The binder covered a patch on a bacterial DUF402 domain-containing protein, where an exposed helix ran beside a short strand and an acidic stretch. The patch combined nonpolar side chains, mostly valines, with scattered charges. All structures and binding effects described here were computed, and none was measured.

Target sequence: MSEPGRVAIHYRRPPDRLRVYDQRVVLEREDVIVTLSEPVELRHPMTLDETVMLEQDSIVVWFTFPGLWHDIGRFHRADGTFSGLYANILTPVRIDGRRWDTTDLYLDVWWPPGAPIRVLDEDELEDALAAGHIDEARASRAREEAVRIVDLAVDGRWPPPVVKEWTLARALNAVDGSGRGAD

Starting minibinder: MLDSKEFKKLLEKNRKNSREMWQLYIDFRIIYKLGVRNGELSDEEAEEILEVFEEKFKEIAKKLEEKKKKKK

The two are predicted to dock like this:
């Protein structure tokens, strides 16, 4: 009973990177699973164009969509202020009980409040393709997913409503309903 | 000279042809379409920006055709 509500996400990036993230499950539906990151450990803030994306003790609310080729993270500053949406373009998650497996496909999407959505790390995908770490079919699929996200966002159809509904405060309350934090 | 709807279709047909065409499509959707939708561009500004995108498309397409000829 003690481990209910946690998952181990095995996040791979070719050629040989593997990271395993333990996260608390907040909500589980057929179309989306909401999880909460551990407080981030960073020596220096993660920034883009003078915007702080993450910093020490930031917490991310993650949204995983079975069958889709991206996830979404609500990024927050250490004080809980929303800093933006971050989407990894990745293979659809494979779920085997509390073990999840996915492969990062290099492209990311960043959408801070008050600024336009952006597709990031296109040069990393191109470098990986040139190095043979990803084939043309997967590179094309990753580029298509970036196009899908941008098209939906421009049309006001992205992110899905659940991403807006599950704020950091709500996610924290959901996990604290079974326990208690003092941080 | 294409209107924005015709130009979007042209970009859609070409966005898989190269990294540069894919990026041009992304930029067009974000800069032009959101700019117009949000009322951030006058009609004159929107036309000027569309012309810039059309010229960029022609430049990229020309370079792609030249690369194909040199590789043969």
């Amino acid at each position: 009973m003690s481990e209910p509500g946690r998952v181990a996400i095995h996040y791979r990036r070719p050629p040989d990177r593997l990271r395993v993230y333990d996260q608390r499950v907040v909500l589980e539906r057929e179309d989306v699973i909401v999880t909460l990151s551990e407080p981030v450990e960073l020596r220096h803030p993660m920034t883009l164009d003078e915007t702080v994306m993450l910093e020490q003790d930031s917490i991310v609310v993650w949204f995983t969509f079975p069958g889709l080729w991206h996830d979404i993270g609500r990024f927050h500053r250490a004080d809980g202020t929303f800093s933006g949406l971050y989407a990894n373009i990745l293979t659809p998650v494979r779920i085997d009980g509390r073990r999840w497996d996915t492969t990062d496909l290099y492209l990311d999407v960043w959408w801070p409040p008050g600024a336009p959505i952006r597709v990031l790390d296109e040069d990393e995908l191109e470098d990986a393709l040139a190095a043979g770490h990803i084939d043309e079919a997967r590179a094309s699929r990753a580029r298509e997913e970036a196009v899908r996200i941008v098209d939906l966002a421009v049309d006001g159809r992205w992110p899905p409503p659940v991403v807006k509904e599950w704020t950091l405060a709500r996610a924290l309350n959901a996990v604290d309903g079974s326990g208690r934090g003092a941080d | 000279m294409l209107d924005s709807k015709e130009f979007k279709k042209l970009l859609e047909k070409n966005r898989k042809n190269s990294r540069e065409m894919w990026q041009l499509y992304i930029d067009f959707r974000i800069i032009y379409k959101l700019g117009v939708r949000n009322g951030e561009l006058s009609d004159e500004e929107a036309e000027e920006i569309l012309e810039v995108f059309e010229e960029k498309f022609k430049e990229i397409a020309k370079k792609l055709e030249e690369k194909k000829k040199k590789k043969k």

The binder met this surface with two helices. The first brought R15 and K16 to the target's V147 and E144. The second, from R19 to R37, lay along the target's V147, V150, D151 and V154 and reached across to I117, V119 and E122. Each mutant was made from the best design so far, called the parent, and every replacement named is in the binder.

E12R reversed the charge of a first-helix residue that had no steady contact with the target. With it adopted, the binder was predicted to bind more tightly, and the mutant became the parent. The arginine formed a salt bridge with the target's D151. Either that pairing or the removal of a negative charge near an acidic surface could have helped.

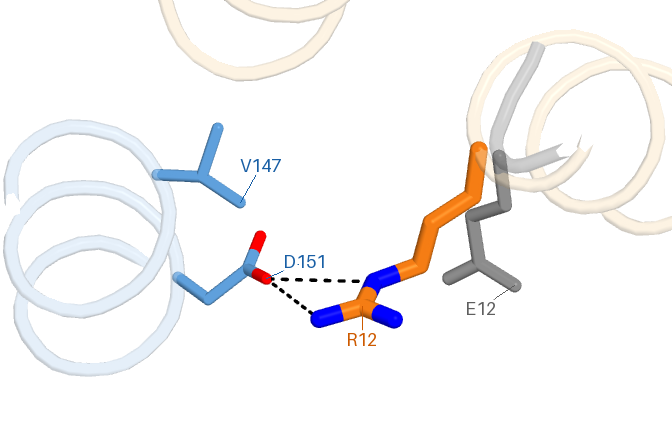
E12R near the target's V147 and D151, with the old side chain gray, the new one orange and target residues blue. These views use one predicted model apiece and draw its polar contacts as dashes; the description keeps to bonds found in a majority of the models.

W22D replaced a second-helix tryptophan that lay against the target's L107, V119, E122 and R143 and hydrogen-bonded to the R143 backbone. The calculation suggested far poorer binding, and the parent stayed. The mutant could not be placed on the target with confidence. Aspartate probably left a broad cavity while bringing a negative charge close to the target's E122.

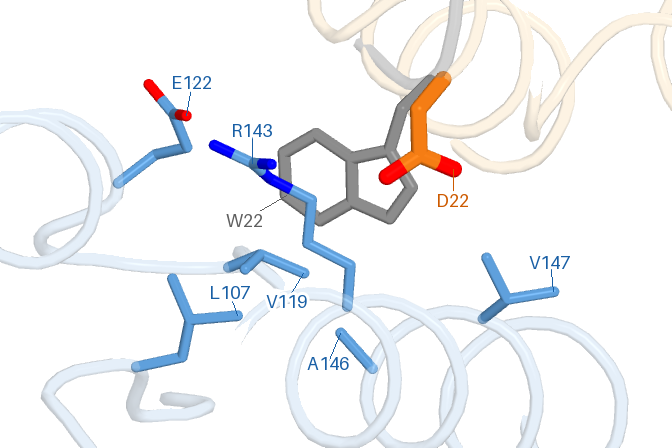
W22D overlaid on the parent's pose, among the target's L107, V119, E122 and R143.

K33A shortened a lysine that rested on the target's V154. The modelled complex was tighter than the parent's, so the replacement was carried forward alongside E12R. Alanine only grazed V154, and no new contact explained the gain. Its strong preference for helices, or the removal of a charge beside a nonpolar residue, may have contributed.

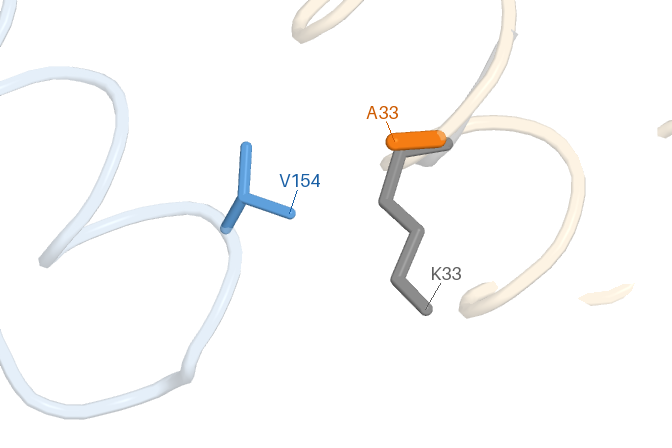
K33A beside the target's V154.

W22F put a smaller aromatic ring in place of the tryptophan that spanned the target's L107, V119, E122 and R143. The binder was expected to hold more loosely, and the replacement was dropped. Phenylalanine touched the target's E122, R143, A146 and V147 but lost L107, V119 and the backbone hydrogen bond, while the binder's R29 came off the target's V150. The site seemed to favor the indole's reach and its NH donor.

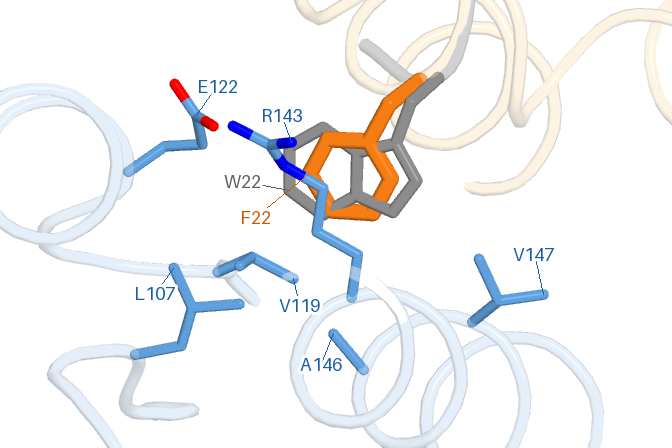
W22F with the target's L107, V119, E122, R143, A146 and V147.

Y25T removed a second-helix tyrosine that lay on the target's V147 and D151 and hydrogen-bonded to the latter. Predicted binding was much poorer, leaving the parent in place. Threonine made no lasting contact, and the salt bridge from the binder's R12 to D151 vanished too. Although it retained a hydroxyl, threonine was apparently too short to cover the valine or reach the aspartate.

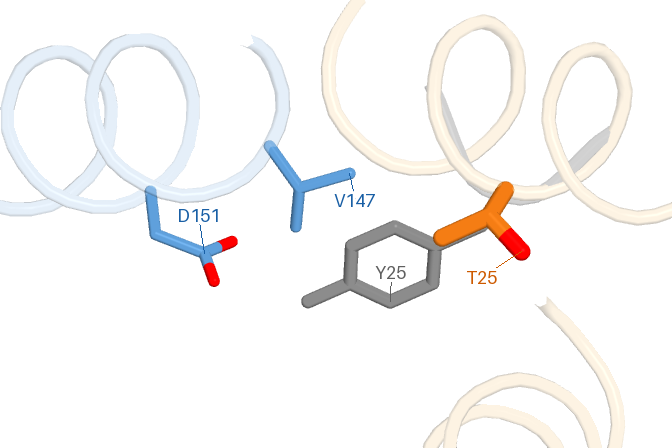
Y25T facing the target's V147 and D151.

A33V/R37S changed an alanine that skimmed the target's V154 and an arginine that hydrogen-bonded to the V154 backbone and leaned on D155. The computed complex was looser than the parent's, and neither replacement was kept. Valine settled against V154 and the binder's R29 gained packing on the target's D151, but serine lost touch with the target. Losing the arginine's hold on the helix end was a plausible cause, as was valine's poor fit to helices, but the two were not tested separately.

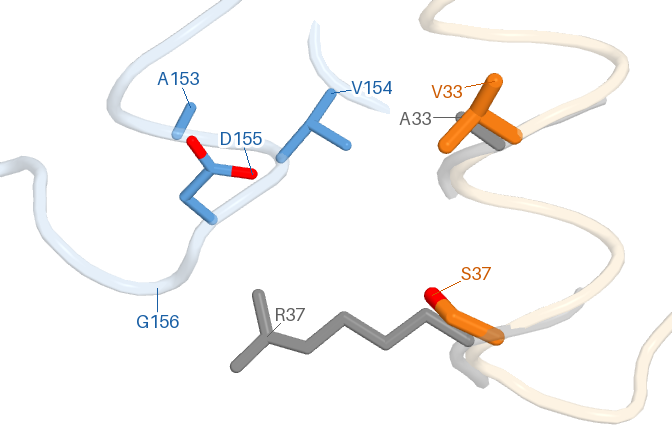
A33V/R37S around the target's A153, V154, D155 and G156.

K16L made a nonpolar residue of the first-helix lysine that lay against the target's E144. The mutant was predicted to bind far more weakly and was set aside. It had no reliable docked arrangement, so there were no contacts to explain the size of the drop. A branched, greasy side chain may have sat badly against the exposed glutamate.

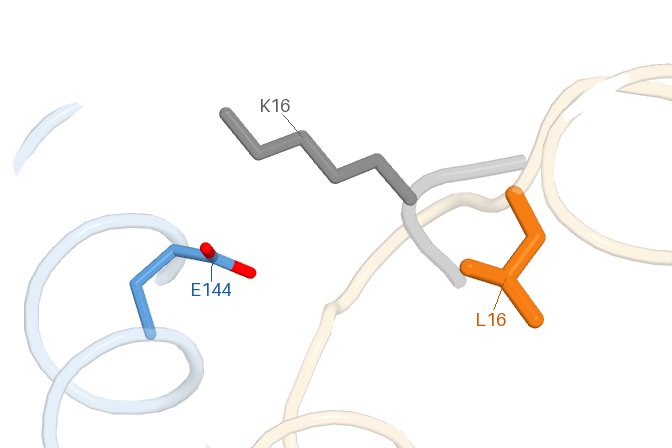
K16L overlaid on the parent's pose, next to the target's E144.

R12N exchanged the arginine paired with the target's D151 for a short, neutral amide. The calculation suggested essentially unchanged binding, and the parent kept its arginine. Asparagine had no persistent contact with the target, so the salt bridge appeared dispensable. This implied that E12R had helped mainly by removing the glutamate.

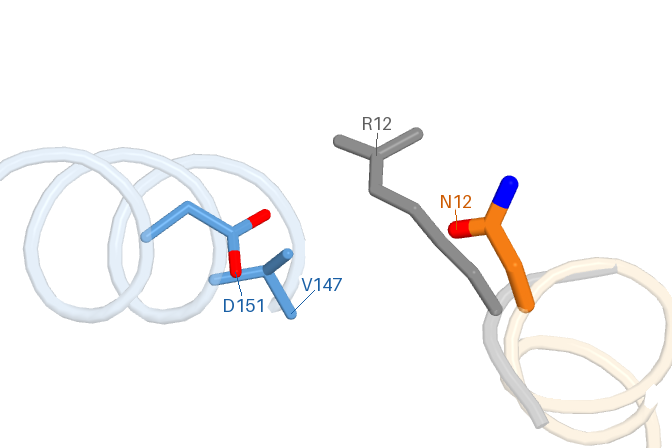
R12N near the target's V147 and D151.

R19P/Y25F altered two second-helix residues. The arginine had touched the target's E122 and E126, forming a salt bridge with E122, and the tyrosine had covered V147 and hydrogen-bonded to D151. The modelled complex was far looser than the parent's, and the pair was discarded. No trustworthy binding position emerged. Proline gave up the salt bridge and could have distorted the helix, while phenylalanine lacked the hydroxyl, but the loss could not be assigned to either alone.

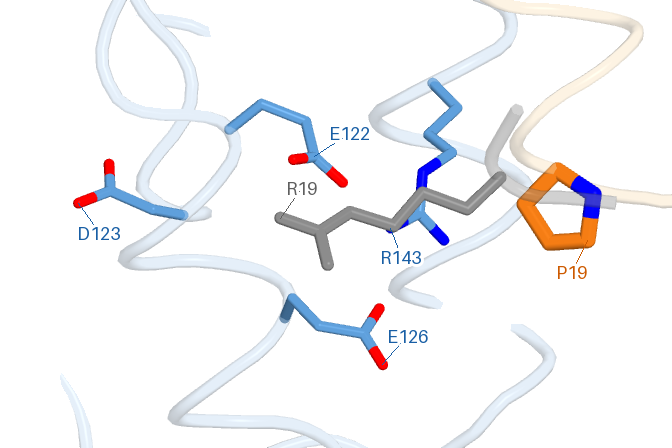
R19P, from the double mutant, overlaid on the parent's pose near the target's E122, D123, E126 and R143.

K16A trimmed the lysine on the target's E144 to a methyl group. The binder was expected to bind about as before, and the parent was retained. Alanine no longer engaged the target, which suggested that the lysine's contact was worth little. The trouble with K16L therefore seemed to come from leucine itself rather than from the missing charge.

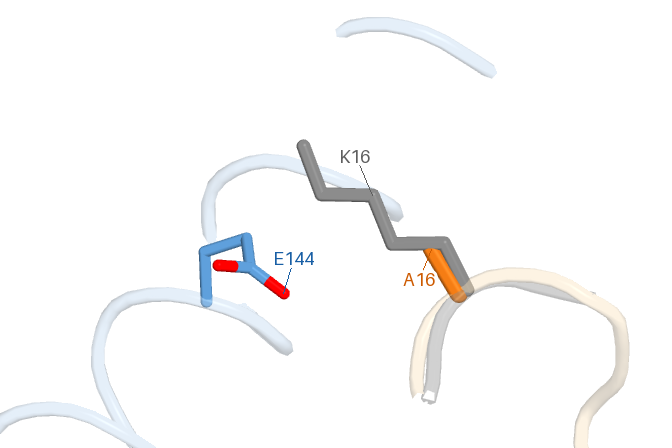
K16A opposite the target's E144.

R12K put another basic residue in place of the arginine bridging to the target's D151. Predicted binding was much the same, so the parent did not change. Lysine preserved the salt bridge. With arginine, lysine and asparagine all comparable, the likeliest requirement here was simply to avoid an acidic side chain.

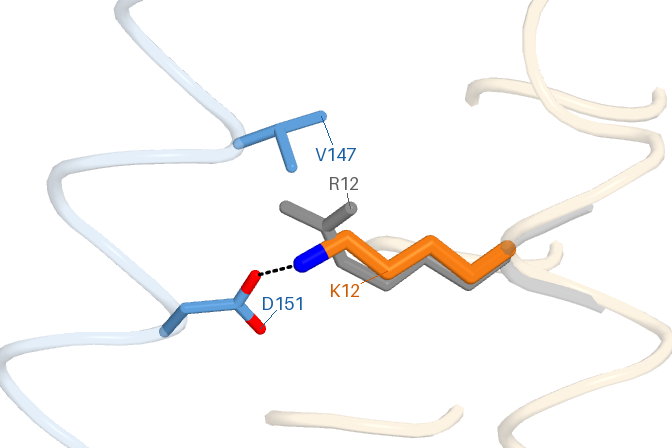
R12K with the target's V147 and D151.

R19E reversed the charge of the arginine that paired with the target's E122, touched E126 and sat close to the like-charged R143. The computed complex was looser than the parent's, and the arginine stayed. Glutamate lay against the target's R143 and E126 but lost the E122 salt bridge and placed its charge near that of E126. The local acids apparently outweighed the neighboring target arginine.

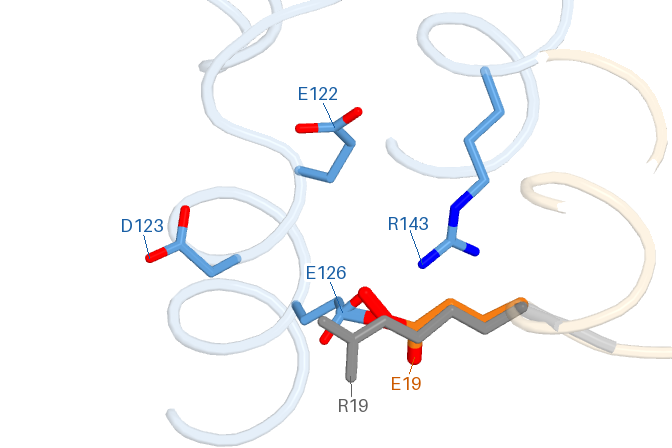
R19E among the target's E122, D123, E126 and R143.

R29K replaced a second-helix arginine that rested on the target's V150 and V154 and formed salt bridges with D151 and D155. The binder was predicted to bind about as well as before, and the replacement was not taken up. Lysine kept both valine contacts and paired with D151 but not D155. The bridge to D155 thus seemed to add little.

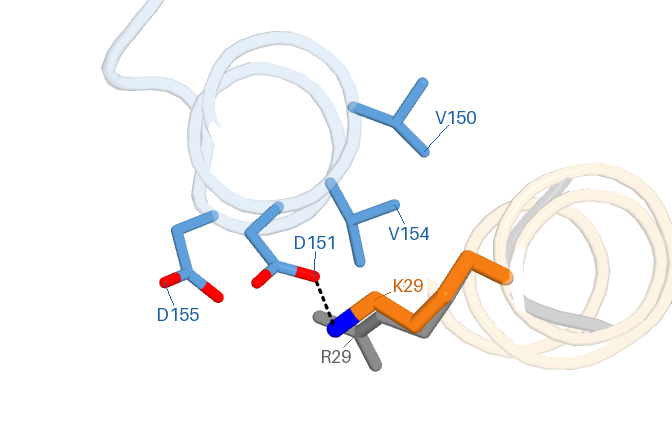
R29K against the target's V150, D151, V154 and D155.

R29L/L34M changed that same arginine, with its valine contacts and salt bridges, together with a leucine that touched the target's V154. The calculation suggested better binding, and both replacements joined E12R and K33A in the parent. L29 packed against the target's V150, D151 and V154 without any salt bridge, while M34 kept V154 and extended to W111. The binder's A33 also closed onto V154, although its I30 left the target's V150. Better nonpolar coverage around V154 probably accounted for the gain, though neither replacement could be credited individually.

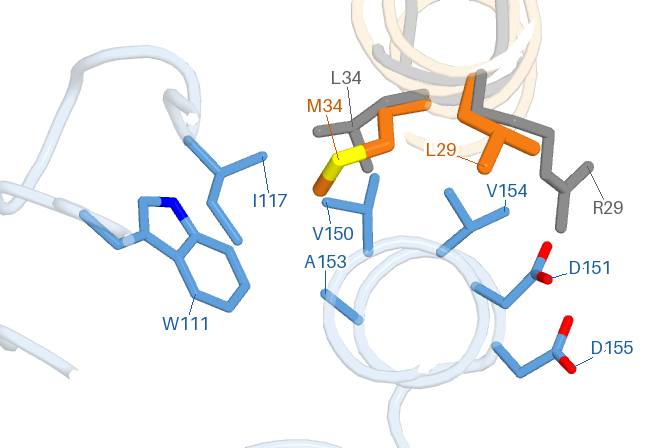
R29L/L34M with the target's W111, V150, D151, V154 and D155.

W22F was tried again in this new parent, where the tryptophan touched the target's V119, E122, R143 and V147 and still hydrogen-bonded to the R143 backbone. The modelled complex was much looser, and the tryptophan was retained. Phenylalanine kept only its packing on R143 and V147. The binder's R15 came away from V147 and its Y25 stopped packing on D151, although its K8 gained a salt bridge to that aspartate. The smaller ring appeared to unsettle the neighboring contacts as well as its own.

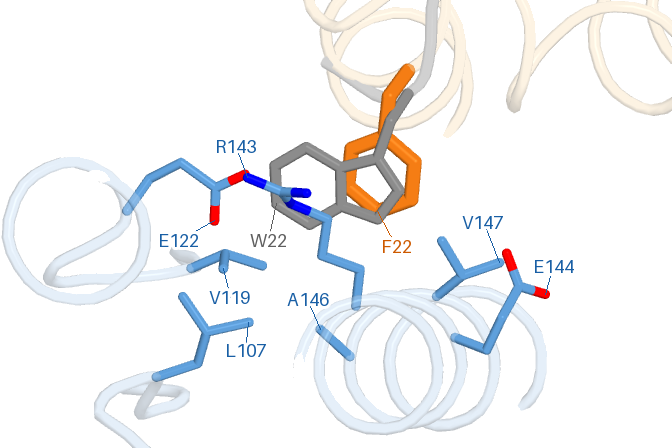
W22F in the updated parent, with the target's V119, E122, R143 and V147.

K16Q substituted a neutral amide for the lysine lying on the target's E144. The binder was expected to bind much as before, and the parent stood. Glutamine stayed against E144 and hydrogen-bonded to it, while the binder's R19 gained a salt bridge to the target's E126 and lost packing on E122. As with alanine, the lysine's charge seemed unnecessary, and the added hydrogen bond brought no evident benefit.

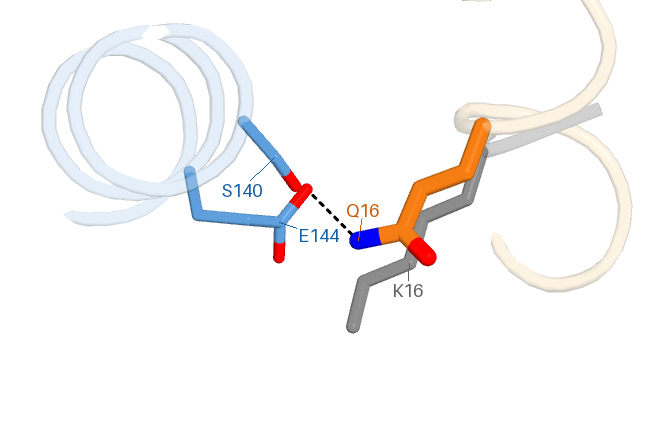
K16Q near the target's S140 and E144.

Y25R placed a long, basic side chain where tyrosine had packed on the target's V147 and hydrogen-bonded to D151. Predicted binding was far poorer, and the replacement was rejected. Arginine still touched V147 but paired with the target's E144 instead of D151. The binder's R15 lost both E144 and V147, and its R12 lost D151, despite new contacts from K8 to the target's D151 and from M34 to its A153. The arginine probably competed with R15 while failing to reproduce the fit of the tyrosine ring.

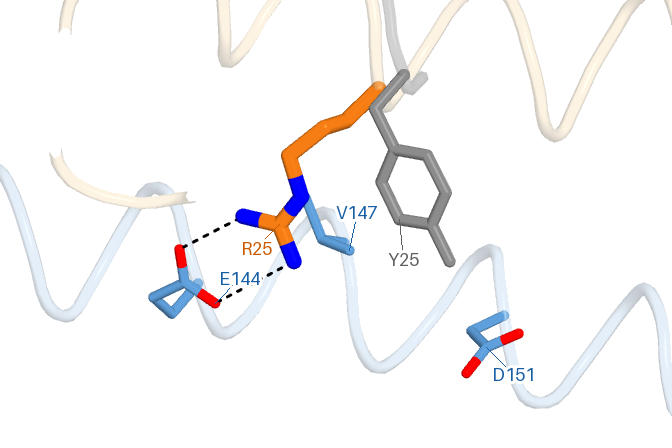
Y25R among the target's E144, V147 and D151.

The best design overall was E12R/R29L/K33A/L34M. It was predicted to bind far better than the starting design, and its interface was modelled with confidence.

Final sequence: MLDSKEFKKLLRKNRKNSREMWQLYIDFLIIYAMGVRNGELSDEEAEEILEVFEEKFKEIAKKLEEKKKKKK

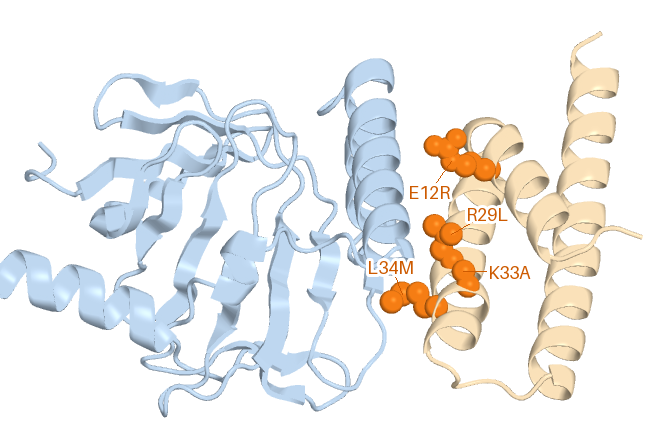
The final complex, with the target pale blue, the binder pale orange and the side chains that differ from the start as orange spheres.

The predictions favored a binder built around two aromatic residues. W22 filled the space among the target's V119, E122, R143 and V147 and bonded to the R143 backbone, while Y25 covered V147 and bonded to D151. Neither phenylalanine nor aspartate could stand in for the tryptophan, nor threonine or arginine for the tyrosine. Further along, the models preferred nonpolar coverage of the target's V150, V154 and W111, supplied by L29 and M34 as a pair, with a small alanine at binder position 33. The binder's I26 and I30 continued that surface toward the target's V119 and I117, but were never varied.

At the edges, the predictions favored arginine at binder position 19, facing the target's E122 and E126, and a basic or neutral polar residue at 12. R37 looked worth keeping at the target's helix end, though it was changed only as part of a pair. Position 16 accepted lysine, glutamine or alanine. The choices to avoid were acidic side chains at 12, 19 and 22, leucine at 16, probably proline at 19, and any trade of the two aromatic anchors for an extra salt bridge.